# Designing a minibinder against a SnoaL-like domain

The target is a SnoaL-like domain protein from Hyphomicrobiales, and its sequence may represent just one domain of the full protein. The site is a mostly helical surface, flanked by loops, where glutamates border a small nonpolar patch.

Target sequence: MQLTSPIEAYFAADRGTDRVALTSSFAADAVVKDEGAVHTGHEEILAWRLSSTEKYADLVTEPIEQILDGDRVIVRCKVSGDFPSSPVVLDFAFTLADQKINLLEIH

The binder has 85 residues and faces this site with two helices.

Starting binder: NNSNLTPEERARRRETYEDRVELLRELIPATQAKIERLKRQLRNAGSSNSERRRELRRKLRRARRLLKDVRRMKKRFKRFAAALQ

Every structure and binding outcome described here is a computational prediction, not a measurement. Each trial alters the best design so far, called the template. Target residues are always labelled as such, and all others belong to the binder.

1. Lys34Tyr replaces a lysine on the first helix that forms a salt bridge with target Glu43. The binder's predicted grip is thereby greatly loosened. The variant has no reliable pose, possibly because a bulky, rigid ring fits poorly beside this glutamate.

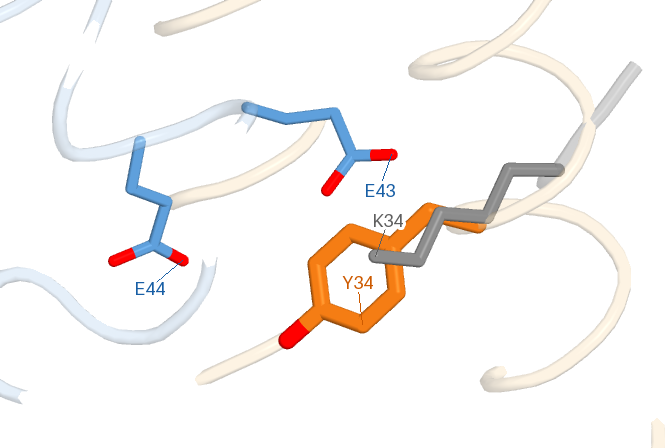
Lys34Tyr is shown near target Glu43 and Glu44, with the old side chain gray, the new one orange and target residues blue. Here and below, any dashes link polar atoms that lie close in one sampled model; only those that persist from model to model count as bonds in the text.

2. Asn1His, Arg13Gly, Arg62Met and Leu66Tyr come together. Asn1 grazes target Asp82, Arg13 pairs with target Asp58, and Leu66 rests against target Glu43 and Glu44. Arg62 forms a salt bridge with target Glu44 and hydrogen bonds with the target's Thr40 and Val38 backbone. The variant is expected to lose much of its affinity. It cannot be placed with confidence, and removing arginines from an acidic surface is one plausible cause.

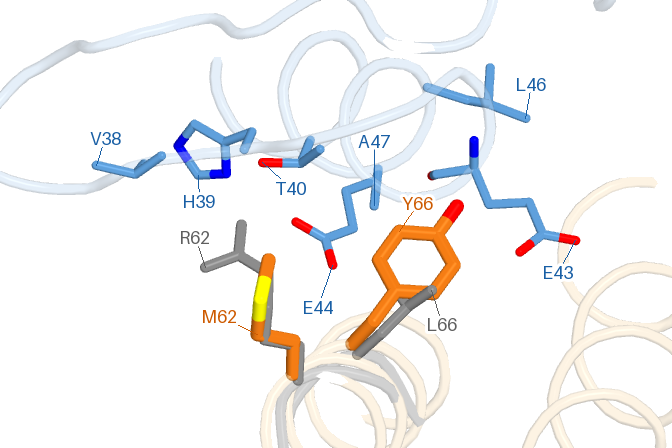
Leu66Tyr and Arg62Met are overlaid on the template's pose near target Val38, Thr40, Glu43 and Glu44.

3. Arg13Ile and Lys34His replace the salt-bridge partners of target Asp58 and Glu43. With them, Leu66Tyr changes the packing against target Glu43 and Glu44, and Phe77His that against target Thr53 and Glu54. Our model suggests that the set severely hinders recognition. No dependable pose emerges, perhaps because charge pairing and packing are disturbed together.

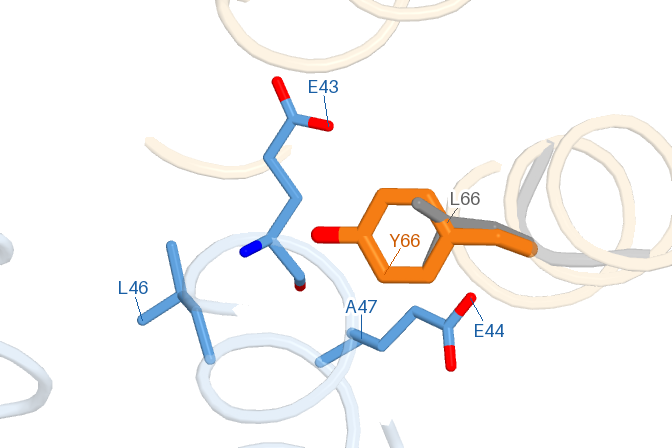
Leu66Tyr is overlaid on the template's pose near target Glu43 and Glu44.

4. Met73Tyr alters a second-helix residue that lies across target Ala47, Leu50, Ser51 and Glu54. Computed binding comes out far weaker than for the template. The new contacts are uncertain, but a stiff ring probably cannot follow this surface as flexible methionine does.

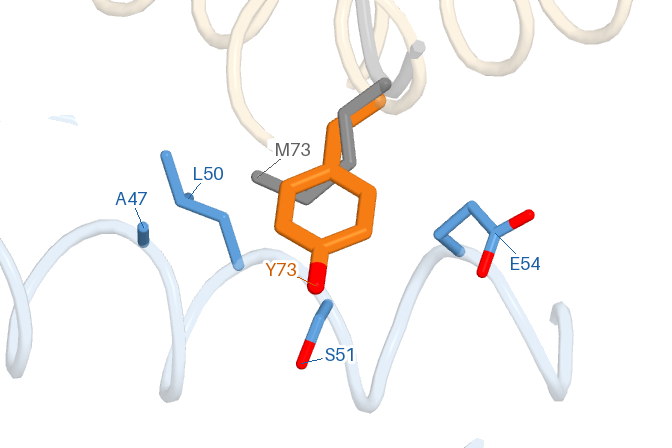
Met73Tyr is shown with target Ala47, Leu50, Ser51 and Glu54.

5. The binder is altered by Leu23Phe, Leu27Asp, Leu66Gly and Arg72Phe. Leu23 touches target Thr17 and Arg19, Leu27 target Glu43, and Leu66 target Glu43 and Glu44, while Arg72 pairs with target Glu54. The modelled grip is sharply loosened, with no clear pose. Asp27 may repel target Glu43, and glycine may destabilize the second helix.

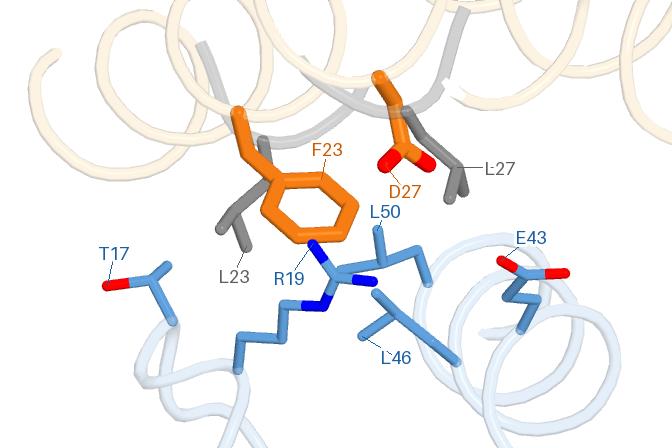
Leu23Phe and Leu27Asp are overlaid on the template's pose near target Thr17, Arg19 and Glu43.

6. Leu23Ile and Leu27Tyr change the leucines facing target Thr17, Arg19 and Glu43. Alongside them, Arg72Lys replaces a salt-bridge partner of target Glu54, and Phe80Val a ring that only brushes it. The variant is predicted to lose a great deal of affinity. Its placement is unresolved, so crowding by Tyr27 is only one possible explanation.

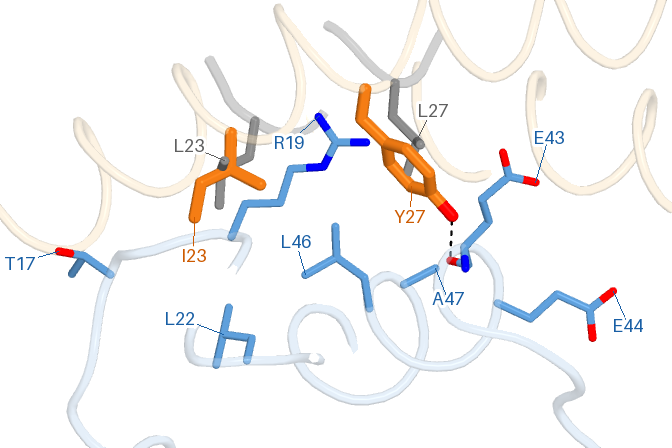
Leu23Ile and Leu27Tyr are shown with target Thr17, Arg19, Glu43 and Leu46.

7. Met73Lys puts a charge where methionine covers target Ala47, Leu50, Ser51 and Glu54. Our model suggests that this strongly hinders recognition. Lys73 hydrogen-bonds to target Ser51 and Leu27 reaches target Leu46, but the methionine's packing disappears. Arg72 also loses its salt bridge to target Glu54, and Phe77 leaves target Thr53. Flexibility alone seems insufficient without nonpolar character.

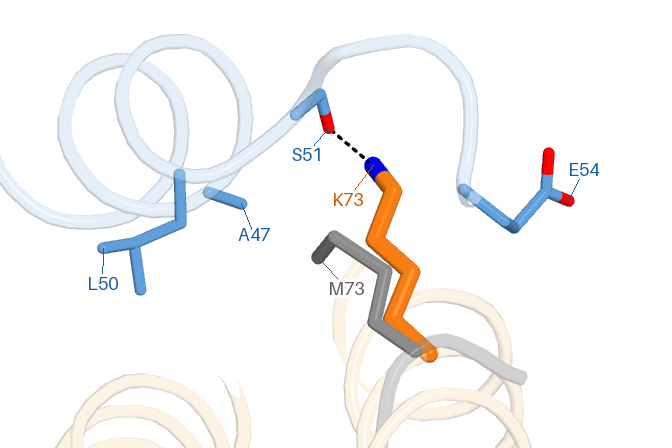
Met73Lys is shown with target Ala47, Leu50, Ser51 and Glu54.

8. Thr31Val changes a first-helix residue with no steady target contact. Predicted binding comes out stronger than for the template. Val31 settles against target Glu43, and Leu27 gains contact with target Leu46. Exchanging a hydroxyl for a methyl preserves shape and probably suits the glutamate's hydrocarbon stem. This variant replaces the starting design as the template.

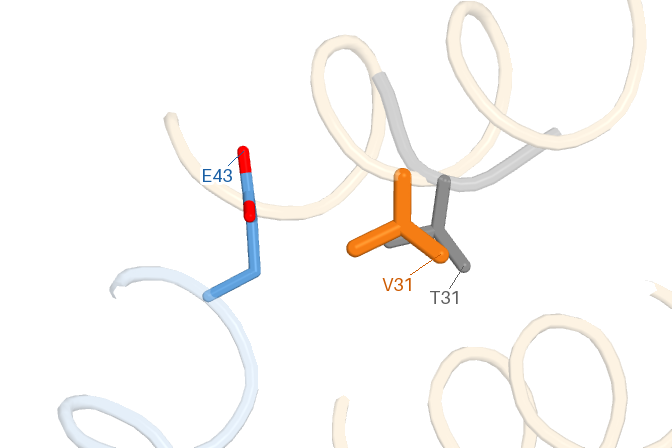
Thr31Val is shown beside target Glu43.

9. The binder is altered by Met73Leu, again at the residue spanning target Ala47, Leu50, Ser51 and Glu54. Its predicted grip is loosened. Leucine keeps target Ser51 and Glu54 but misses target Ala47 and Leu50, although Phe80 gains packing against target Glu54. The shorter, branched chain apparently lacks the reach to cover the nonpolar patch.

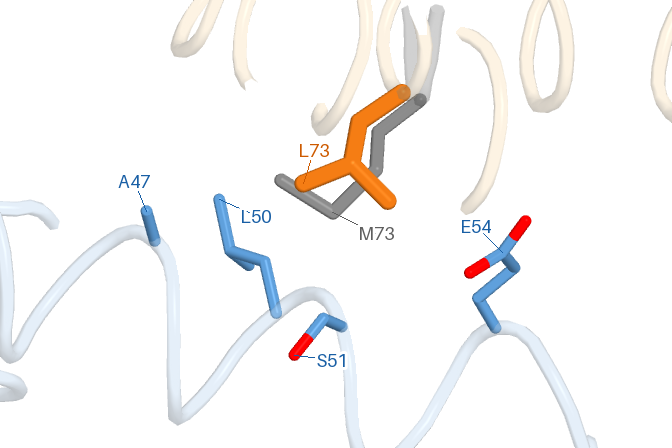
Met73Leu is shown with target Ala47, Leu50, Ser51 and Glu54.

10. Arg20Ser shortens a first-helix side chain that lies against target Leu50 and Thr53 and hydrogen-bonds to the latter. The variant is expected to gain affinity. Serine scarcely reaches either residue, but Arg13 adds packing against target Ala57 and a salt bridge with target Asp82, while Leu27 meets target Ala47. Removing bulk may let the whole helix seat better. This becomes the template.

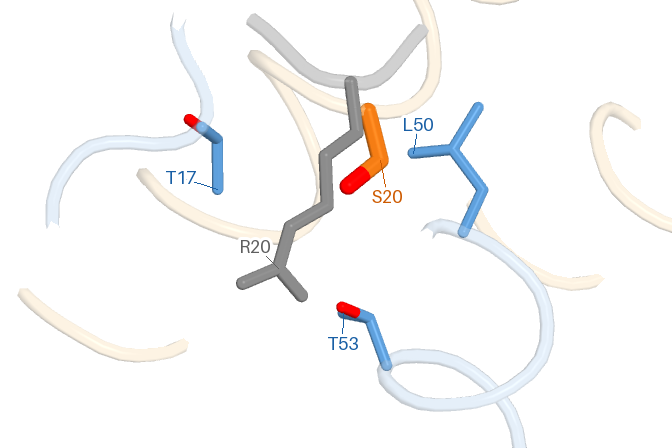
Arg20Ser is shown with target Thr17, Leu50 and Thr53.

11. This trial combines Tyr17Thr, Leu23His, Glu26Gln and Phe80Tyr. Tyr17 skims target Thr53 and Ala57, Leu23 contacts target Arg19 and Leu50, Glu26 pairs with target Arg19, and Phe80 leans on target Glu54. Our model suggests that the combination greatly hinders recognition. No convincing pose remains, perhaps because both packing and charge pairing around target Arg19 suffer.

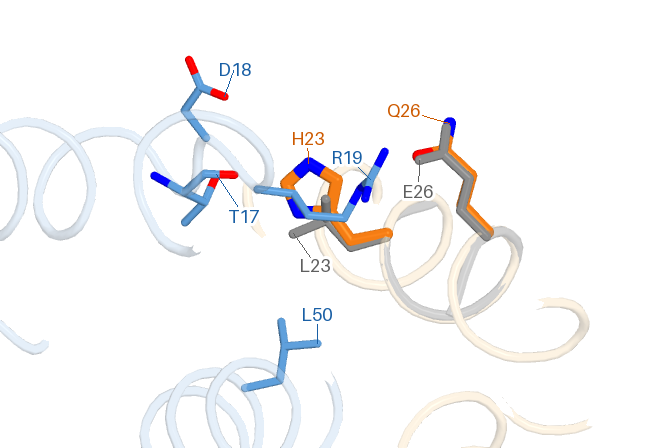
Leu23His and Glu26Gln are overlaid on the template's pose near target Thr17, Arg19 and Leu50.

12. Arg79Gln removes a second-helix charge that makes no lasting target contact. Computed binding comes out about equal to the template's. Glutamine is likewise unengaged, which probably explains the tolerance, although Arg76 loses its packing against target Glu54. The substitution is not carried forward.

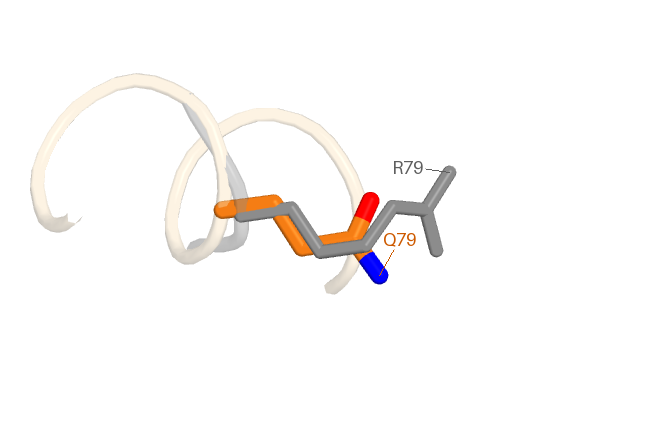
Arg79Gln is shown with no target residue close enough to draw.

13. The binder is altered by Asn1Leu, Leu27Lys, Lys34Met and Phe80Trp. Asn1 and Lys34 only graze target Asp82 and Glu43, respectively. Leu27 nestles against target Glu43, Leu46 and Ala47, and Phe80 against target Glu54. The predicted grip is greatly loosened. No pose is trustworthy, but placing a charge in the partly nonpolar surroundings of position 27 may contribute.

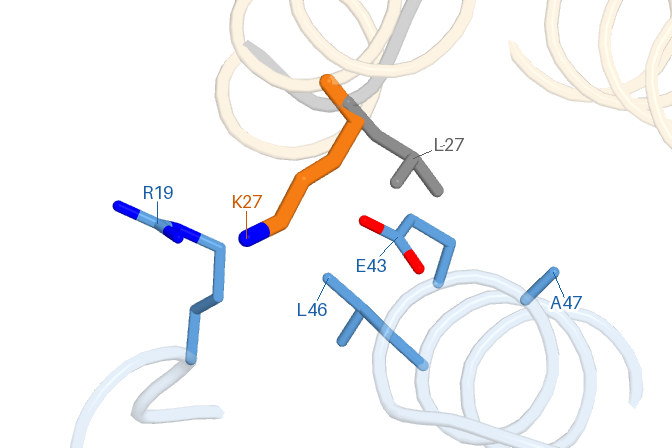
Leu27Lys is overlaid on the template's pose near target Glu43, Leu46 and Ala47.

14. Ser3Ala, Leu24Ser, Lys34Thr and Asp69Glu come together. Ser3 and Asp69 have no steady partners on the target, Leu24 rests on target Leu50, and Lys34 brushes target Glu43. The variant is predicted to gain affinity. Thr34 hydrogen-bonds to target Glu43, Ser24 hardly meets target Leu50, and Ala3 stays unengaged. Tyr17 now packs against target Thr53, and Asp19 against target Thr17. These gains may outweigh the like charge that Glu69 brings near target Glu54, though no single substitution can be credited. All four enter the template.

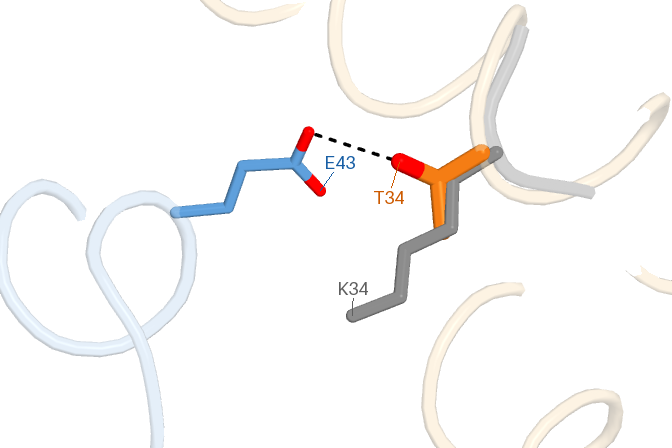
Lys34Thr is shown beside target Glu43.

15. This trial combines Arg13Gln, Asp19Arg, Leu23Ile and Phe80Leu. Arg13 touches target Ala57 and pairs with target Asp58 and Asp82. Asp19 contacts target Thr17, Leu23 target Arg19 and Leu50, and Phe80 target Glu54. Our model suggests that recognition is severely hindered, and it offers no reliable pose. Glutamine cannot keep the salt bridges, and the binder's new arginine may repel target Arg19.

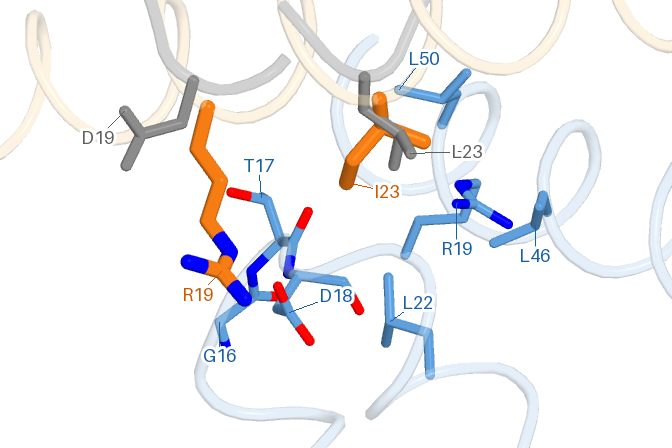
Leu23Ile and Asp19Arg are overlaid on the template's pose near target Thr17, Arg19 and Leu50.

16. Arg13Asp, Leu27Tyr, Val70Glu and Arg76Leu are made together. Arg13 bridges target Asp58 and Asp82, Leu27 covers target Glu43, Leu46 and Ala47, Val70 skims target Ala47, and Arg76 packs and pairs with target Glu54. Modelled binding comes out far weaker than for the template. The pose is undetermined, but losing positive charges and adding negative ones probably clashes with this acidic site.

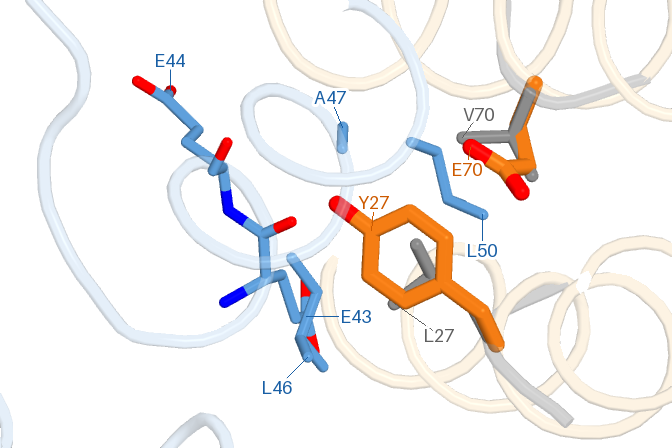
Leu27Tyr and Val70Glu are overlaid on the template's pose near target Glu43, Leu46 and Ala47.

17. The binder is altered by Ser20Tyr, Ala30Lys, Thr34Ile and Arg62Asp. Ser20 lightly touches target Thr17, Leu50 and Thr53. Ala30 grazes target Glu43, Thr34 hydrogen-bonds to it, and Arg62 holds the target's Glu44 and Val38 backbone. The computed grip is sharply loosened. Tyr20 packs against target Leu50 and Thr53, and Ile34 against target Glu43, which Lys30 only brushes. Asp62 has no steady partner, Arg13 loses target Ala57 and Asp82, and Tyr17 loses target Thr53. Charge reversal at 62 and renewed bulk at 20 are both plausible causes.

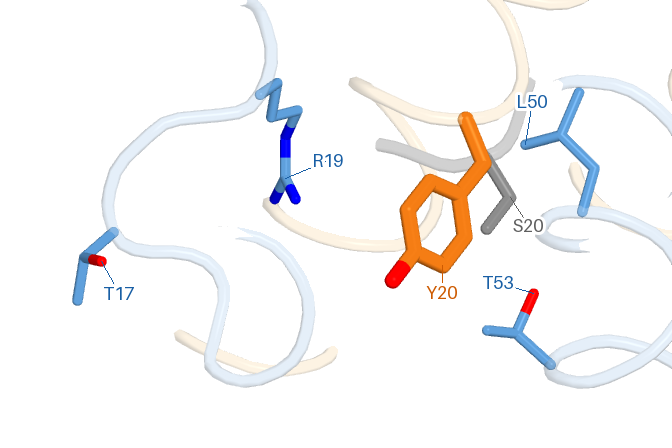
Ser20Tyr is shown with target Thr17, Arg19, Leu50 and Thr53.

18. Thr16Asp, Leu23Met, Ala30Pro and Phe77Tyr come together. Thr16 and Ala30 skim target Thr53 and Glu43, respectively. Leu23 contacts target Arg19 and Leu50, and Phe77 target Leu50, Thr53 and Glu54. The variant is expected to lose much of its affinity. Yet Asp16 pairs with target Arg15, Met23 spreads over target Gly16, Thr17, Leu46 and Leu50, and Tyr77 adds hydrogen bonds to the target backbone. These gains do not explain the result. Proline may distort the first helix, where Arg13 loses target Ala57 and Asp82 and Tyr17 loses target Thr53.

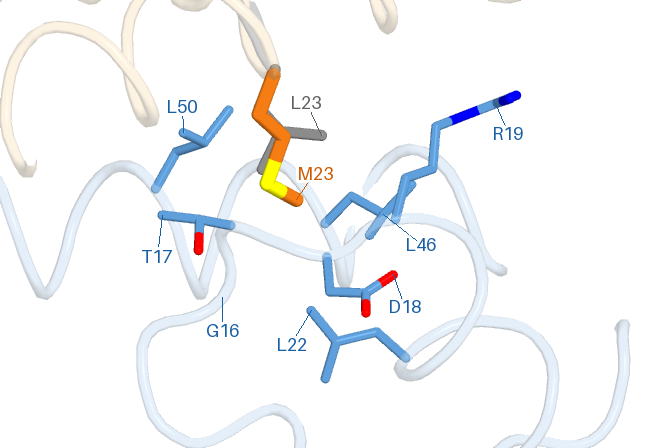
Leu23Met is shown with target Gly16, Thr17, Arg19, Leu46 and Leu50.

The best design is that of trial 14, carrying Ser3Ala, Arg20Ser, Leu24Ser, Thr31Val, Lys34Thr and Asp69Glu. It is predicted to bind far better than the starting design, with a confidently modelled interface.

Final binder: NNANLTPEERARRRETYEDSVELSRELIPAVQATIERLKRQLRNAGSSNSERRRELRRKLRRARRLLKEVRRMKKRFKRFAAALQ

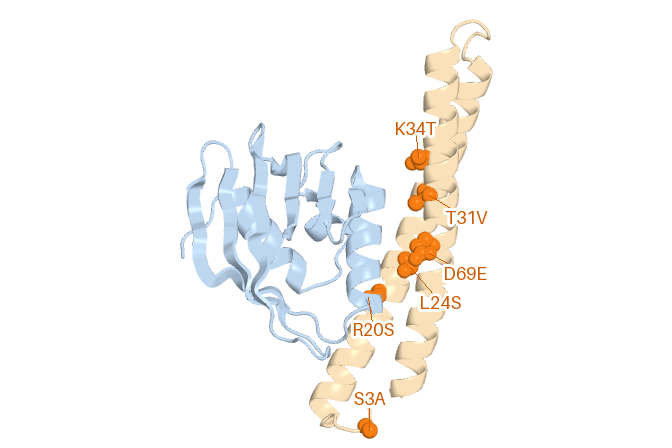
The final complex is shown with the target pale blue, the binder pale orange and side chains that differ from the start as orange spheres.

The predictions favor a nonpolar center surrounded by complementary charges. Leu23, Leu27, Met73 and Phe77 cover the target patch of Leu46, Ala47 and Leu50. Position 73 appears to need a long, flexible, uncharged chain, since leucine does worse and tyrosine and lysine far worse. Around this center, Arg13 pairs with target Asp58 and Asp82, Arg62 with target Glu44, Arg72 and Arg76 with target Glu54, and Glu26 with target Arg19. Single substitutions support a small residue at 20 and valine at 31, while a hydrogen-bonding threonine at 34 is supported only in combination.

The predictions argue against replacing Met73 or putting tyrosine at 34. Less directly, because the evidence comes from combined substitutions, they also argue against removing the salt-bridging arginines, placing charges or large rings at 27, and introducing proline or glycine into the helices.